# Designing a nanobody against a DUF2789 protein

A helical glutamine, met by both the framework and the loops of a nanobody, marks this site on a DUF2789 domain-containing protein from Gammaproteobacteria. Nearby lie aromatic side chains and a strongly acidic patch. All structures and binding outcomes here are computed, not measured.

Target: METSAHDLNALFAQLGLDNSDDAIEAFLKKQPRLSQVTLLHEASLWTPAQAAFLKEAVEDDADWVDAVNHLDTLMRK

Starting nanobody: QVQLQESGGGLVQAGGSLRLSCAVSGISVSSYRMYWYRQAPGKQRELVAIITRKGRIGYADSAKGRFTISRDNTKNTVYLQMDNLKPEDTAVYYCNAEKSRSDYWGQGTQVTVSS

Co-folded model of the target and the binder:
């Protein structure tokens, strides 16, 4: 049963983004690093729809929280 | 058995309006994040609108000020009101219900906006 290796792919699909490994890598390289004080869902790159999903997922959805935290880490490196 | 059935699509002239409905059975729309996505031929599926379980609402930038998502818990139905339609809004529109990475999709409804 596939689980953690596809968590980021599933997250990008829900956000309405190209979720191939190559597309995710390109997305991460394209973005400036988030400041330490900027919450992930508050980043200006998200549409309001994407931000609403990310905020609720990290606050209230244990099954998404690991994927969202992984993205958060990658966007701050 | 969970079913999502979209309706309300069709052909409309630019500047016109359509109201899409997503009638849901087998789950409660209030217990799920409810999404509208759209996909035009040759394009990536786009997240158009969301209403979350806590009632947060958000839209794609392309939908700004023109689209309104709503939820009727009595009819177990989610709506997308689309006003001031443009040819670039032409796509198949999909309703999606998602909770804890468990999700259900409708079959889609075609919206075609002529210039």
């Amino acid at each position: 049963m596939e689980t953690s290796a596809h968590d980021l792919n599933a997250l990008f699909a829900q956000l309405g983004l190209d979720n191939s490994d190559d597309a995710i890598e390109a997305f991460l390289k394209k973005q400036p690093r988030l400041s330490q004080v900027t919450l992930l869902h508050e980043a200006s790159l998200w549409t309001p729809a994407q931000a609403a999903f990310l905020k609720e997922a990290v606050e209230d959805d244990a099954d998404w929280v690991d994927a969202v935290n992984h993205l958060d880490t990658l966007m701050r490196k | 058995q969970v079913q999502l059935q979209e309706s309300g699509g069709g052909l409309v002239q630019a500047g016109g309006s359509l109201r899409l409905s997503c009638a849901v059975s087998g789950i409660s729309v209030s217990s799920y994040r409810m999404y509208w996505y759209r996909q035009a031929p040759g394009k990536q599926r786009e997240l158009v609108a969301i209403i979350t379980r806590k009632g947060r609402i958000g839209y794609a930038d392309s939908a700004k000020g023109r689209f309104t998502i709503s939820r009727d818990n009595t009819k177990n139905t989610v709506y997308l009101q689309m006003d001031n339609l443009k040819p670039e809004d032409t796509a198949v529109y999909y309703c999606n219900a998602e909770k804890s990475r468990s999700d259900y999709w409708g079959q889609g409804t075609q919206v075609t906006v002529s210039s």

Numbering runs sequentially along each chain and follows no antibody scheme. Residues belong to the binder unless marked as the target's.

## The CDR loops and the aromatic surface

Variant 1 combines Arg33Trp, Tyr35Thr and Glu98Trp. In CDR1, Arg33 rests on target Phe53 and forms salt bridges with target Glu56 and Asp61, while Tyr35 lies against target Gln14 and Phe53. In CDR3, Glu98 touches target Gln14 and hydrogen-bonds to target Trp64. How is the favourability of binding affected?

Prediction: It falls sharply, and no reliable binding pose emerges. Lost salt bridges and added bulk are plausible causes, but the mutations cannot be separated.

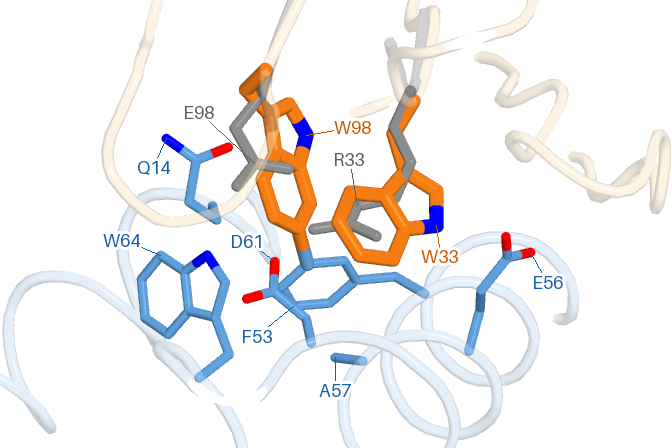
Arg33Trp and Glu98Trp, with old side chains gray, new ones orange, and target residues including Phe53, Glu56 and Trp64 blue. Here and below, any dashes link polar atoms that lie close in one sampled model; only those that persist from model to model count as bonds in the text.

Variant 2 carries Ser102Asp, at a CDR3 position without lasting target contact. Is binding weaker or stronger?

Prediction: Weaker. Asp102 finds no partner either, while Arg101 loses its salt bridge to target Asp7 and Ser100 its packing against target Asp63. Extra negative charge may shift the loop near this acidic surface.

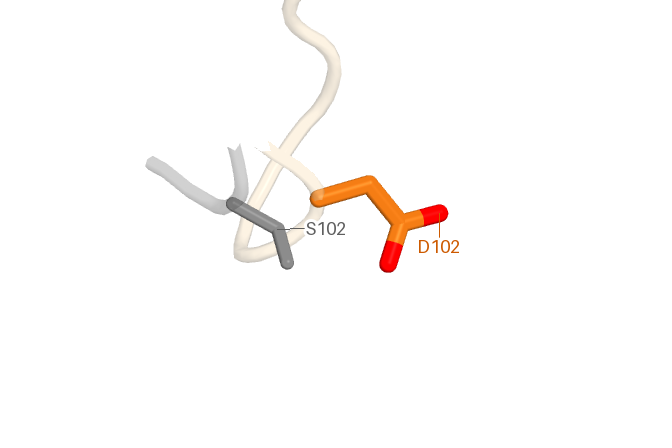
Ser102Asp, with no target residue close enough to draw.

Variant 3 introduces Gly58Met in CDR2, where the glycine grazes target Pro48, Ala49 and Ala52. Does it outperform the running best?

Prediction: No, it underperforms badly and cannot be placed with confidence. There is probably too little room for a long side chain against this helix.

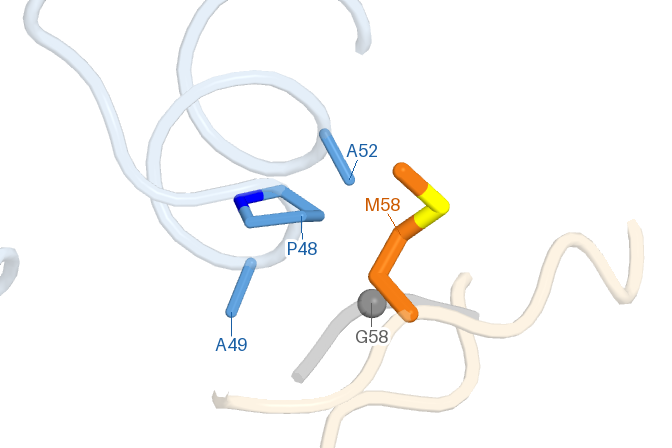
Gly58Met beside target Pro48, Ala49 and Ala52.

Variant 4 combines Arg53Asn, Glu98Arg and Arg101Gly. Arg53 in CDR2 pairs with target Glu56 and Asp61, Glu98 contacts target Gln14 and Trp64, and Arg101 pairs with target Asp7. Should it bind worse than the running best?

Prediction: Yes, far worse, with no dependable pose. Removing salt bridges from both loops may contribute.

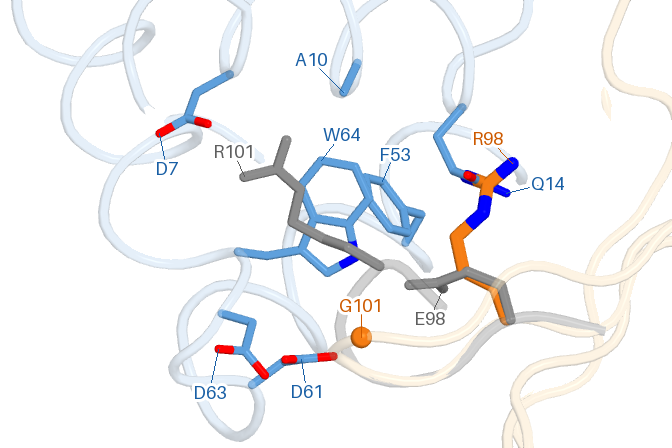
Glu98Arg and Arg101Gly laid onto the earlier design's pose, near target Asp7, Gln14 and Trp64.

## Around target Gln14

Variant 5 carries Tyr35Gln, replacing the ring that lies against target Gln14 and Phe53. Does this make the binder less effective?

Prediction: No, more effective, and it becomes the running best. Gln35 hydrogen-bonds to target Gln14, although Asn96 loses its own bond there. Amides can both donate and accept hydrogen bonds, which may suit this partner.

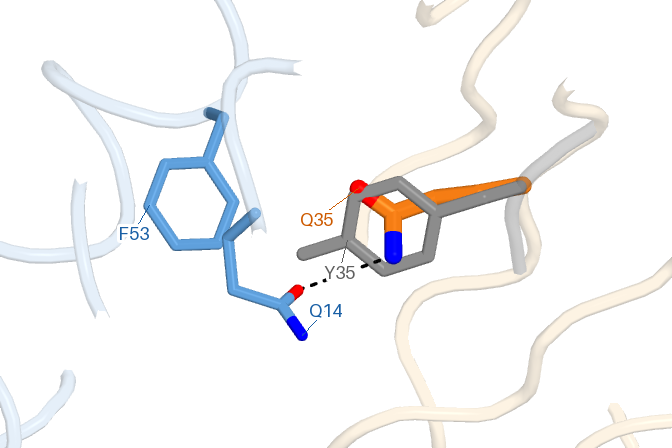
Tyr35Gln beside target Gln14 and Phe53.

Variant 6 adds Glu98Asp, shortening a side chain that rests against target Gln14 and Trp64. What happens to the favourability of binding?

Prediction: It drops steeply. Asp98 keeps the hydrogen bond to target Trp64 but loses the packing, suggesting insufficient reach in this setting.

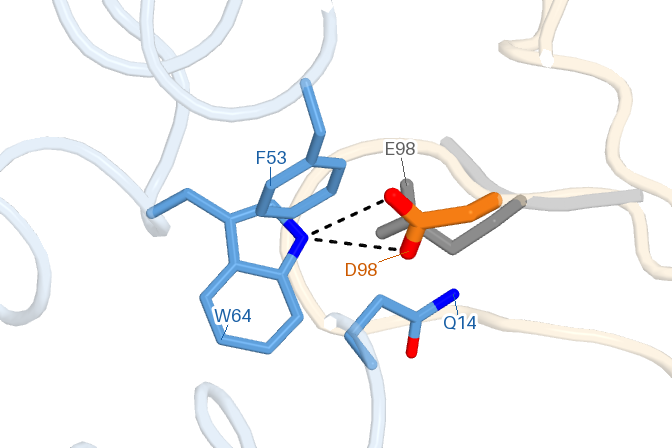
Glu98Asp near target Gln14, Phe53 and Trp64.

## The charged patch and its neighbours

Variant 7 combines Arg56Glu, Lys99Trp and Asp103Asn. Arg56 in CDR2 sits against the like-charged target Lys55. In CDR3, Lys99 has no regular partner and Asp103 hydrogen-bonds to target Gln14. Is binding weaker or stronger?

Prediction: Stronger, and all three mutations are carried forward. Binder Glu56 forms a salt bridge with target Lys55, Trp99 lies across target Glu56, Asp60 and Asp61, and Asn103 retains the hydrogen bond. Turning repulsion into attraction and covering more surface could both help.

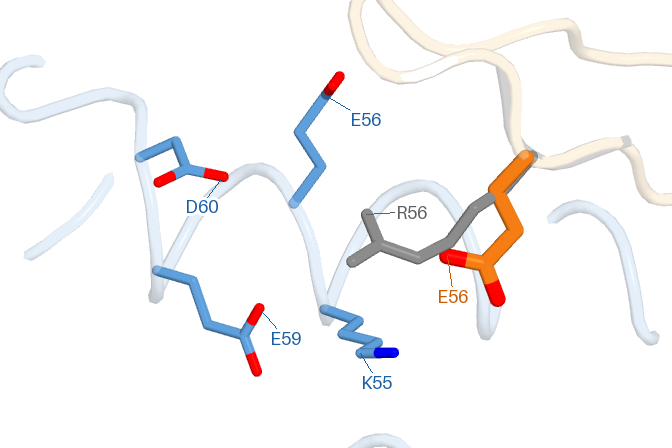
Arg56Glu near target Lys55, Glu56, Glu59 and Asp60.

Variant 8 brings Arg33Tyr, Trp99Tyr and Ser100Tyr. Arg33 and Trp99 both engage target Glu56 and Asp61, while Ser100 hydrogen-bonds to target His6, Asp61 and Asp63. Does it outperform the running best?

Prediction: No, it falls far short, without a convincing pose. Tyrosine cannot replace the salt bridges of Arg33, and the new rings may fit poorly.

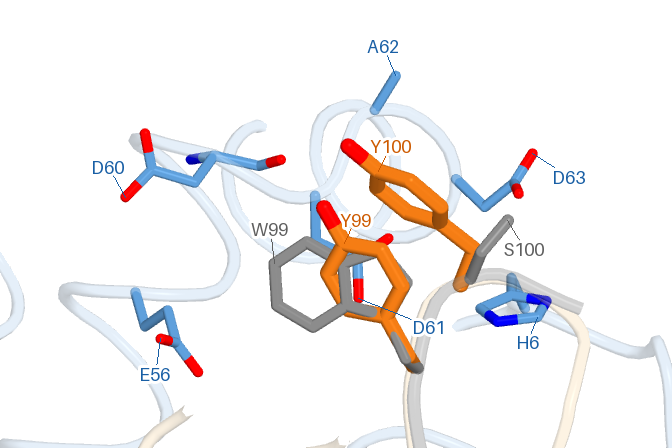
Ser100Tyr and Trp99Tyr laid onto the earlier design's pose, near target His6, Asp61 and Asp63.

Variant 9 makes Glu98Asp in the current running best, where Glu98 still contacts target Gln14 and Trp64. Should it bind worse?

Prediction: No, about the same, and it is not kept. Asp98 again retains only the hydrogen bond to target Trp64. Its contacts do not explain why the earlier penalty disappears.

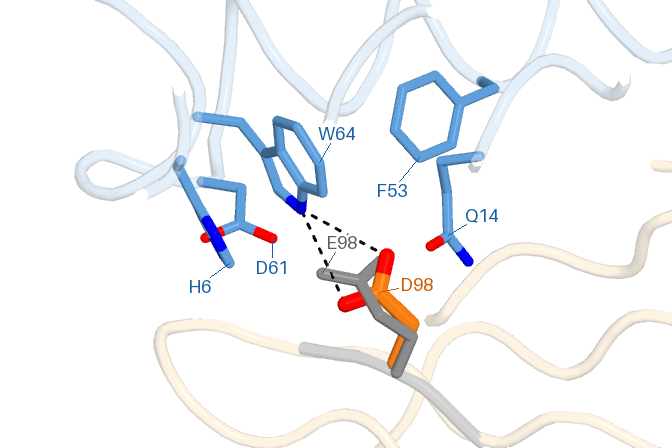
Glu98Asp near target Gln14, Asp61 and Trp64.

Variant 10 combines Gln35Leu, Tyr59Val and Trp99Glu. Gln35 now only brushes target Gln14 and Phe53, Tyr59 in CDR2 shares a backbone hydrogen bond with target Ala49, and Trp99 covers the acidic patch. Is the binder rendered less effective?

Prediction: Yes, less effective. Leu35 makes little contact and Val59 preserves the backbone bond, but Glu99 disengages. An acid is probably a poor substitute for a broad ring among the target's carboxylates.

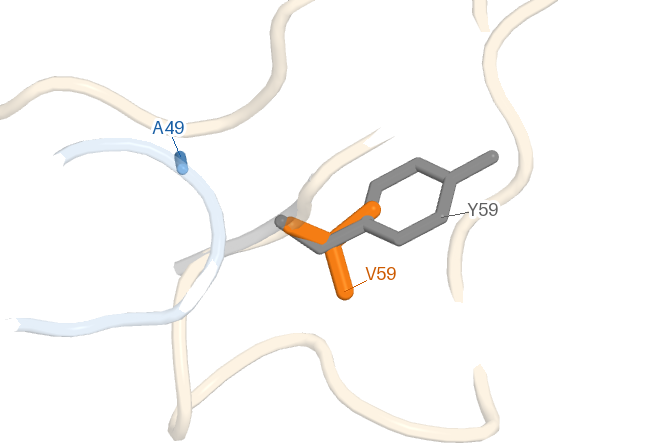
Tyr59Val beside target Ala49.

Variant 11 carries Gly58Gln, Trp99Tyr and Ser100Gly. Gly58 skims target Pro48 and Ala49, while Trp99 and Ser100 meet the patch around target Asp61. How does the favourability of binding change?

Prediction: It goes down greatly, and no trustworthy pose remains. Crowding at position 58 would agree with Gly58Met, though the CDR3 mutations may also matter.

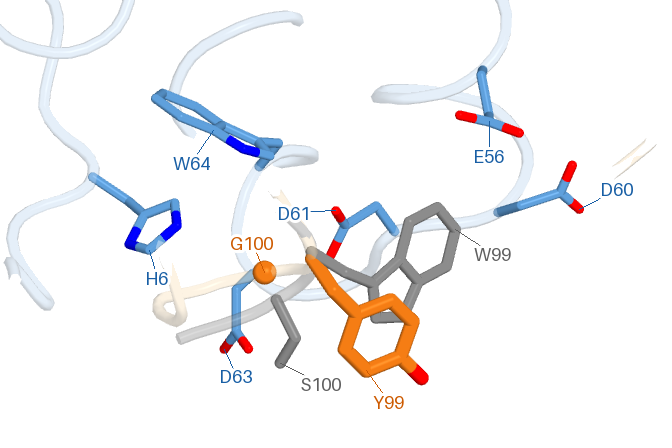
Trp99Tyr and Ser100Gly laid onto the earlier design's pose, near target Asp60, Asp61 and Asp63.

## The CDR3 tip

Variant 12 combines Gln35Met, Ser100Arg and Arg101Glu. Gln35 lightly touches target Gln14 and Phe53, Ser100 bonds to target His6, Asp61 and Asp63, and Arg101 now grazes target His6 and Asp63. Is binding weaker or stronger?

Prediction: Neither, so the running best stands. Met35 rests on target Phe53, and Arg100 keeps its backbone bonds while reaching target Asp60. Glu101 bonds through its backbone to target Asp63 but brings like charges together, so gains and costs may cancel.

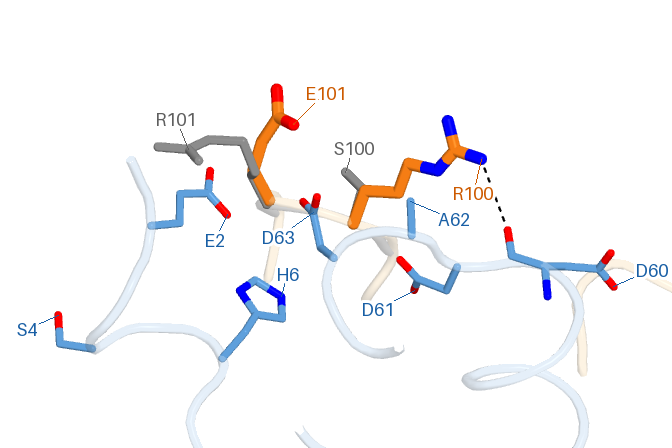
Ser100Arg and Arg101Glu near target His6, Asp60, Asp61 and Asp63.

Variant 13 brings Tyr59Asn, Ser100Lys and Asn103Gln. The original residues hydrogen-bond to partners including target Ala49, Asp63 and Gln14, respectively. Does it outperform the running best?

Prediction: No, it underperforms by a wide margin. Backbone bonds survive, but Lys100 lacks the bond to target Asp63. Gln103 still bonds to target Gln14, whereas Tyr37 and Asn96 no longer do, suggesting that the longer amide disturbs this network.

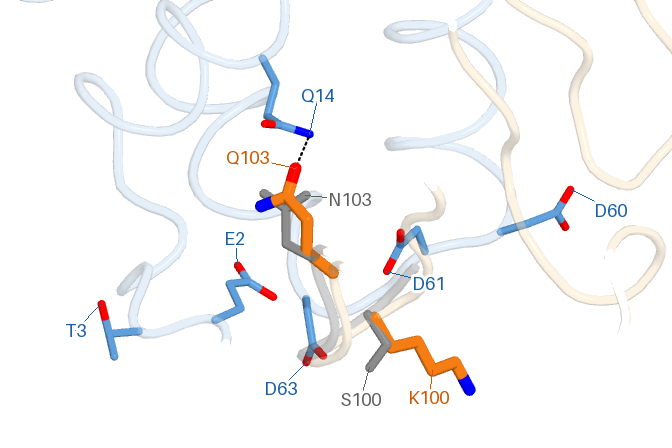
Ser100Lys and Asn103Gln near target Gln14, Asp61 and Asp63.

## Across the target's helices

Variant 14 combines Ser31Asp, Gln35Tyr and Glu98Asp. Ser31 in CDR1 has no persistent contact, Gln35 skims target Gln14 and Phe53, and Glu98 lies against target Gln14 and Trp64. Should it bind worse than the running best?

Prediction: No, better, and all three mutations are kept. Asp31 remains unengaged, Tyr35 settles against target Gln14 and Phe53, and Asp98 now has the packing it lacked alongside Gln35. Positions 35 and 98 may therefore work as a pair, although no variant isolates this.

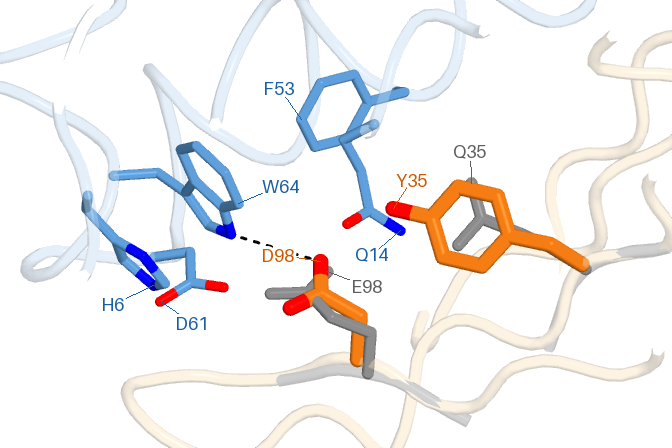
Glu98Asp and Gln35Tyr near target Gln14, Phe53 and Trp64.

Variant 15 carries Tyr35Asn, Thr52Ser and Glu56Asp. Tyr35 contacts target Gln14 and Phe53, Thr52 in CDR2 touches target Ala52 and hydrogen-bonds to target Glu56, and binder Glu56 pairs with target Lys55. Does this make the binder less effective?

Prediction: Yes, much less. Asn35 scarcely reaches target Gln14, Ser52 loses the hydrogen bond, Asp56 loses the salt bridge, and Asp98 loses its packing. The smaller side chains appear unable to span the gaps.

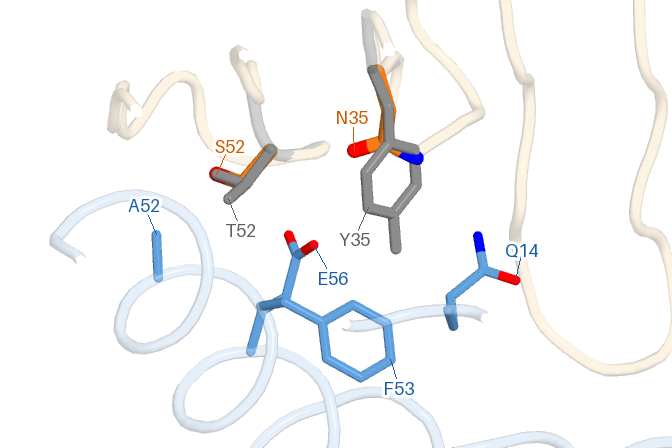
Thr52Ser and Tyr35Asn near target Gln14, Ala52, Phe53 and Glu56.

Variant 16 combines Ile50Tyr, Tyr59Arg and Ser100Thr. Ile50 in CDR2 nestles against target Ala49 and Phe53, Tyr59 bonds to target Ala49, and Ser100 to target His6, Asp61 and Asp63. How is the favourability of binding affected?

Prediction: It falls heavily, leaving the pose uncertain. Tyrosine may overfill the space at position 50, though any of the mutations could contribute.

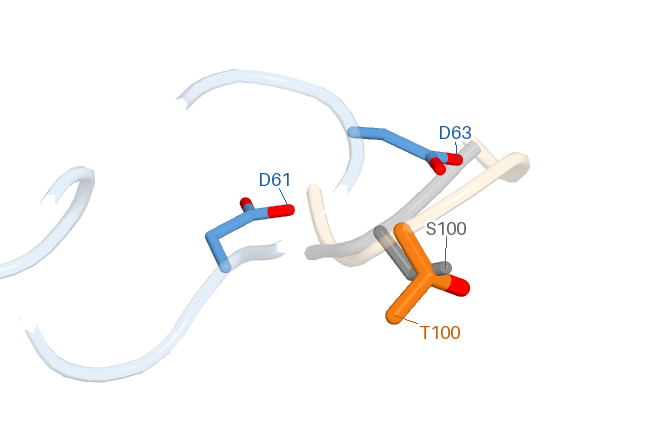
Ser100Thr beside target Asp61 and Asp63.

## The whole interface

The overall best is variant 14, predicted to bind far better than the start. It carries Ser31Asp, Arg56Glu, Glu98Asp, Lys99Trp and Asp103Asn, with Tyr35 restored.

Final nanobody: QVQLQESGGGLVQAGGSLRLSCAVSGISVSDYRMYWYRQAPGKQRELVAIITRKGEIGYADSAKGRFTISRDNTKNTVYLQMDNLKPEDTAVYYCNADWSRSNYWGQGTQVTVSS

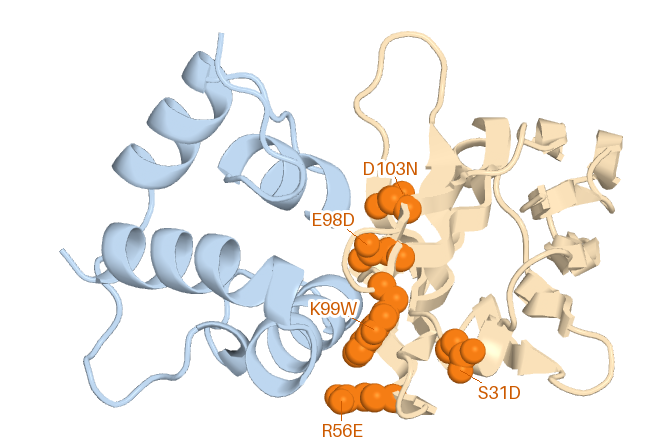
The final complex, with the target pale blue, the binder pale orange, and side chains that differ from the start as orange spheres.

The predictions favour surrounding target Gln14 with hydrogen-bonding partners: Tyr37, Asn96 and Asn103. Tyr35 and Ile50 cover target Phe53, while an acid at position 98 bonds to target Trp64, its best length apparently depending on its neighbours.

At the charged patch, they favour Arg33 and Lys54 opposite the target's acids, glutamate at binder position 56 opposite target Lys55, and a broad tryptophan at 99. They argue against long side chains at 58, an acid at 102, and combinations that remove Arg33, shorten the residues at 35, 52 and 56 together, or disrupt the bonds around target Gln14.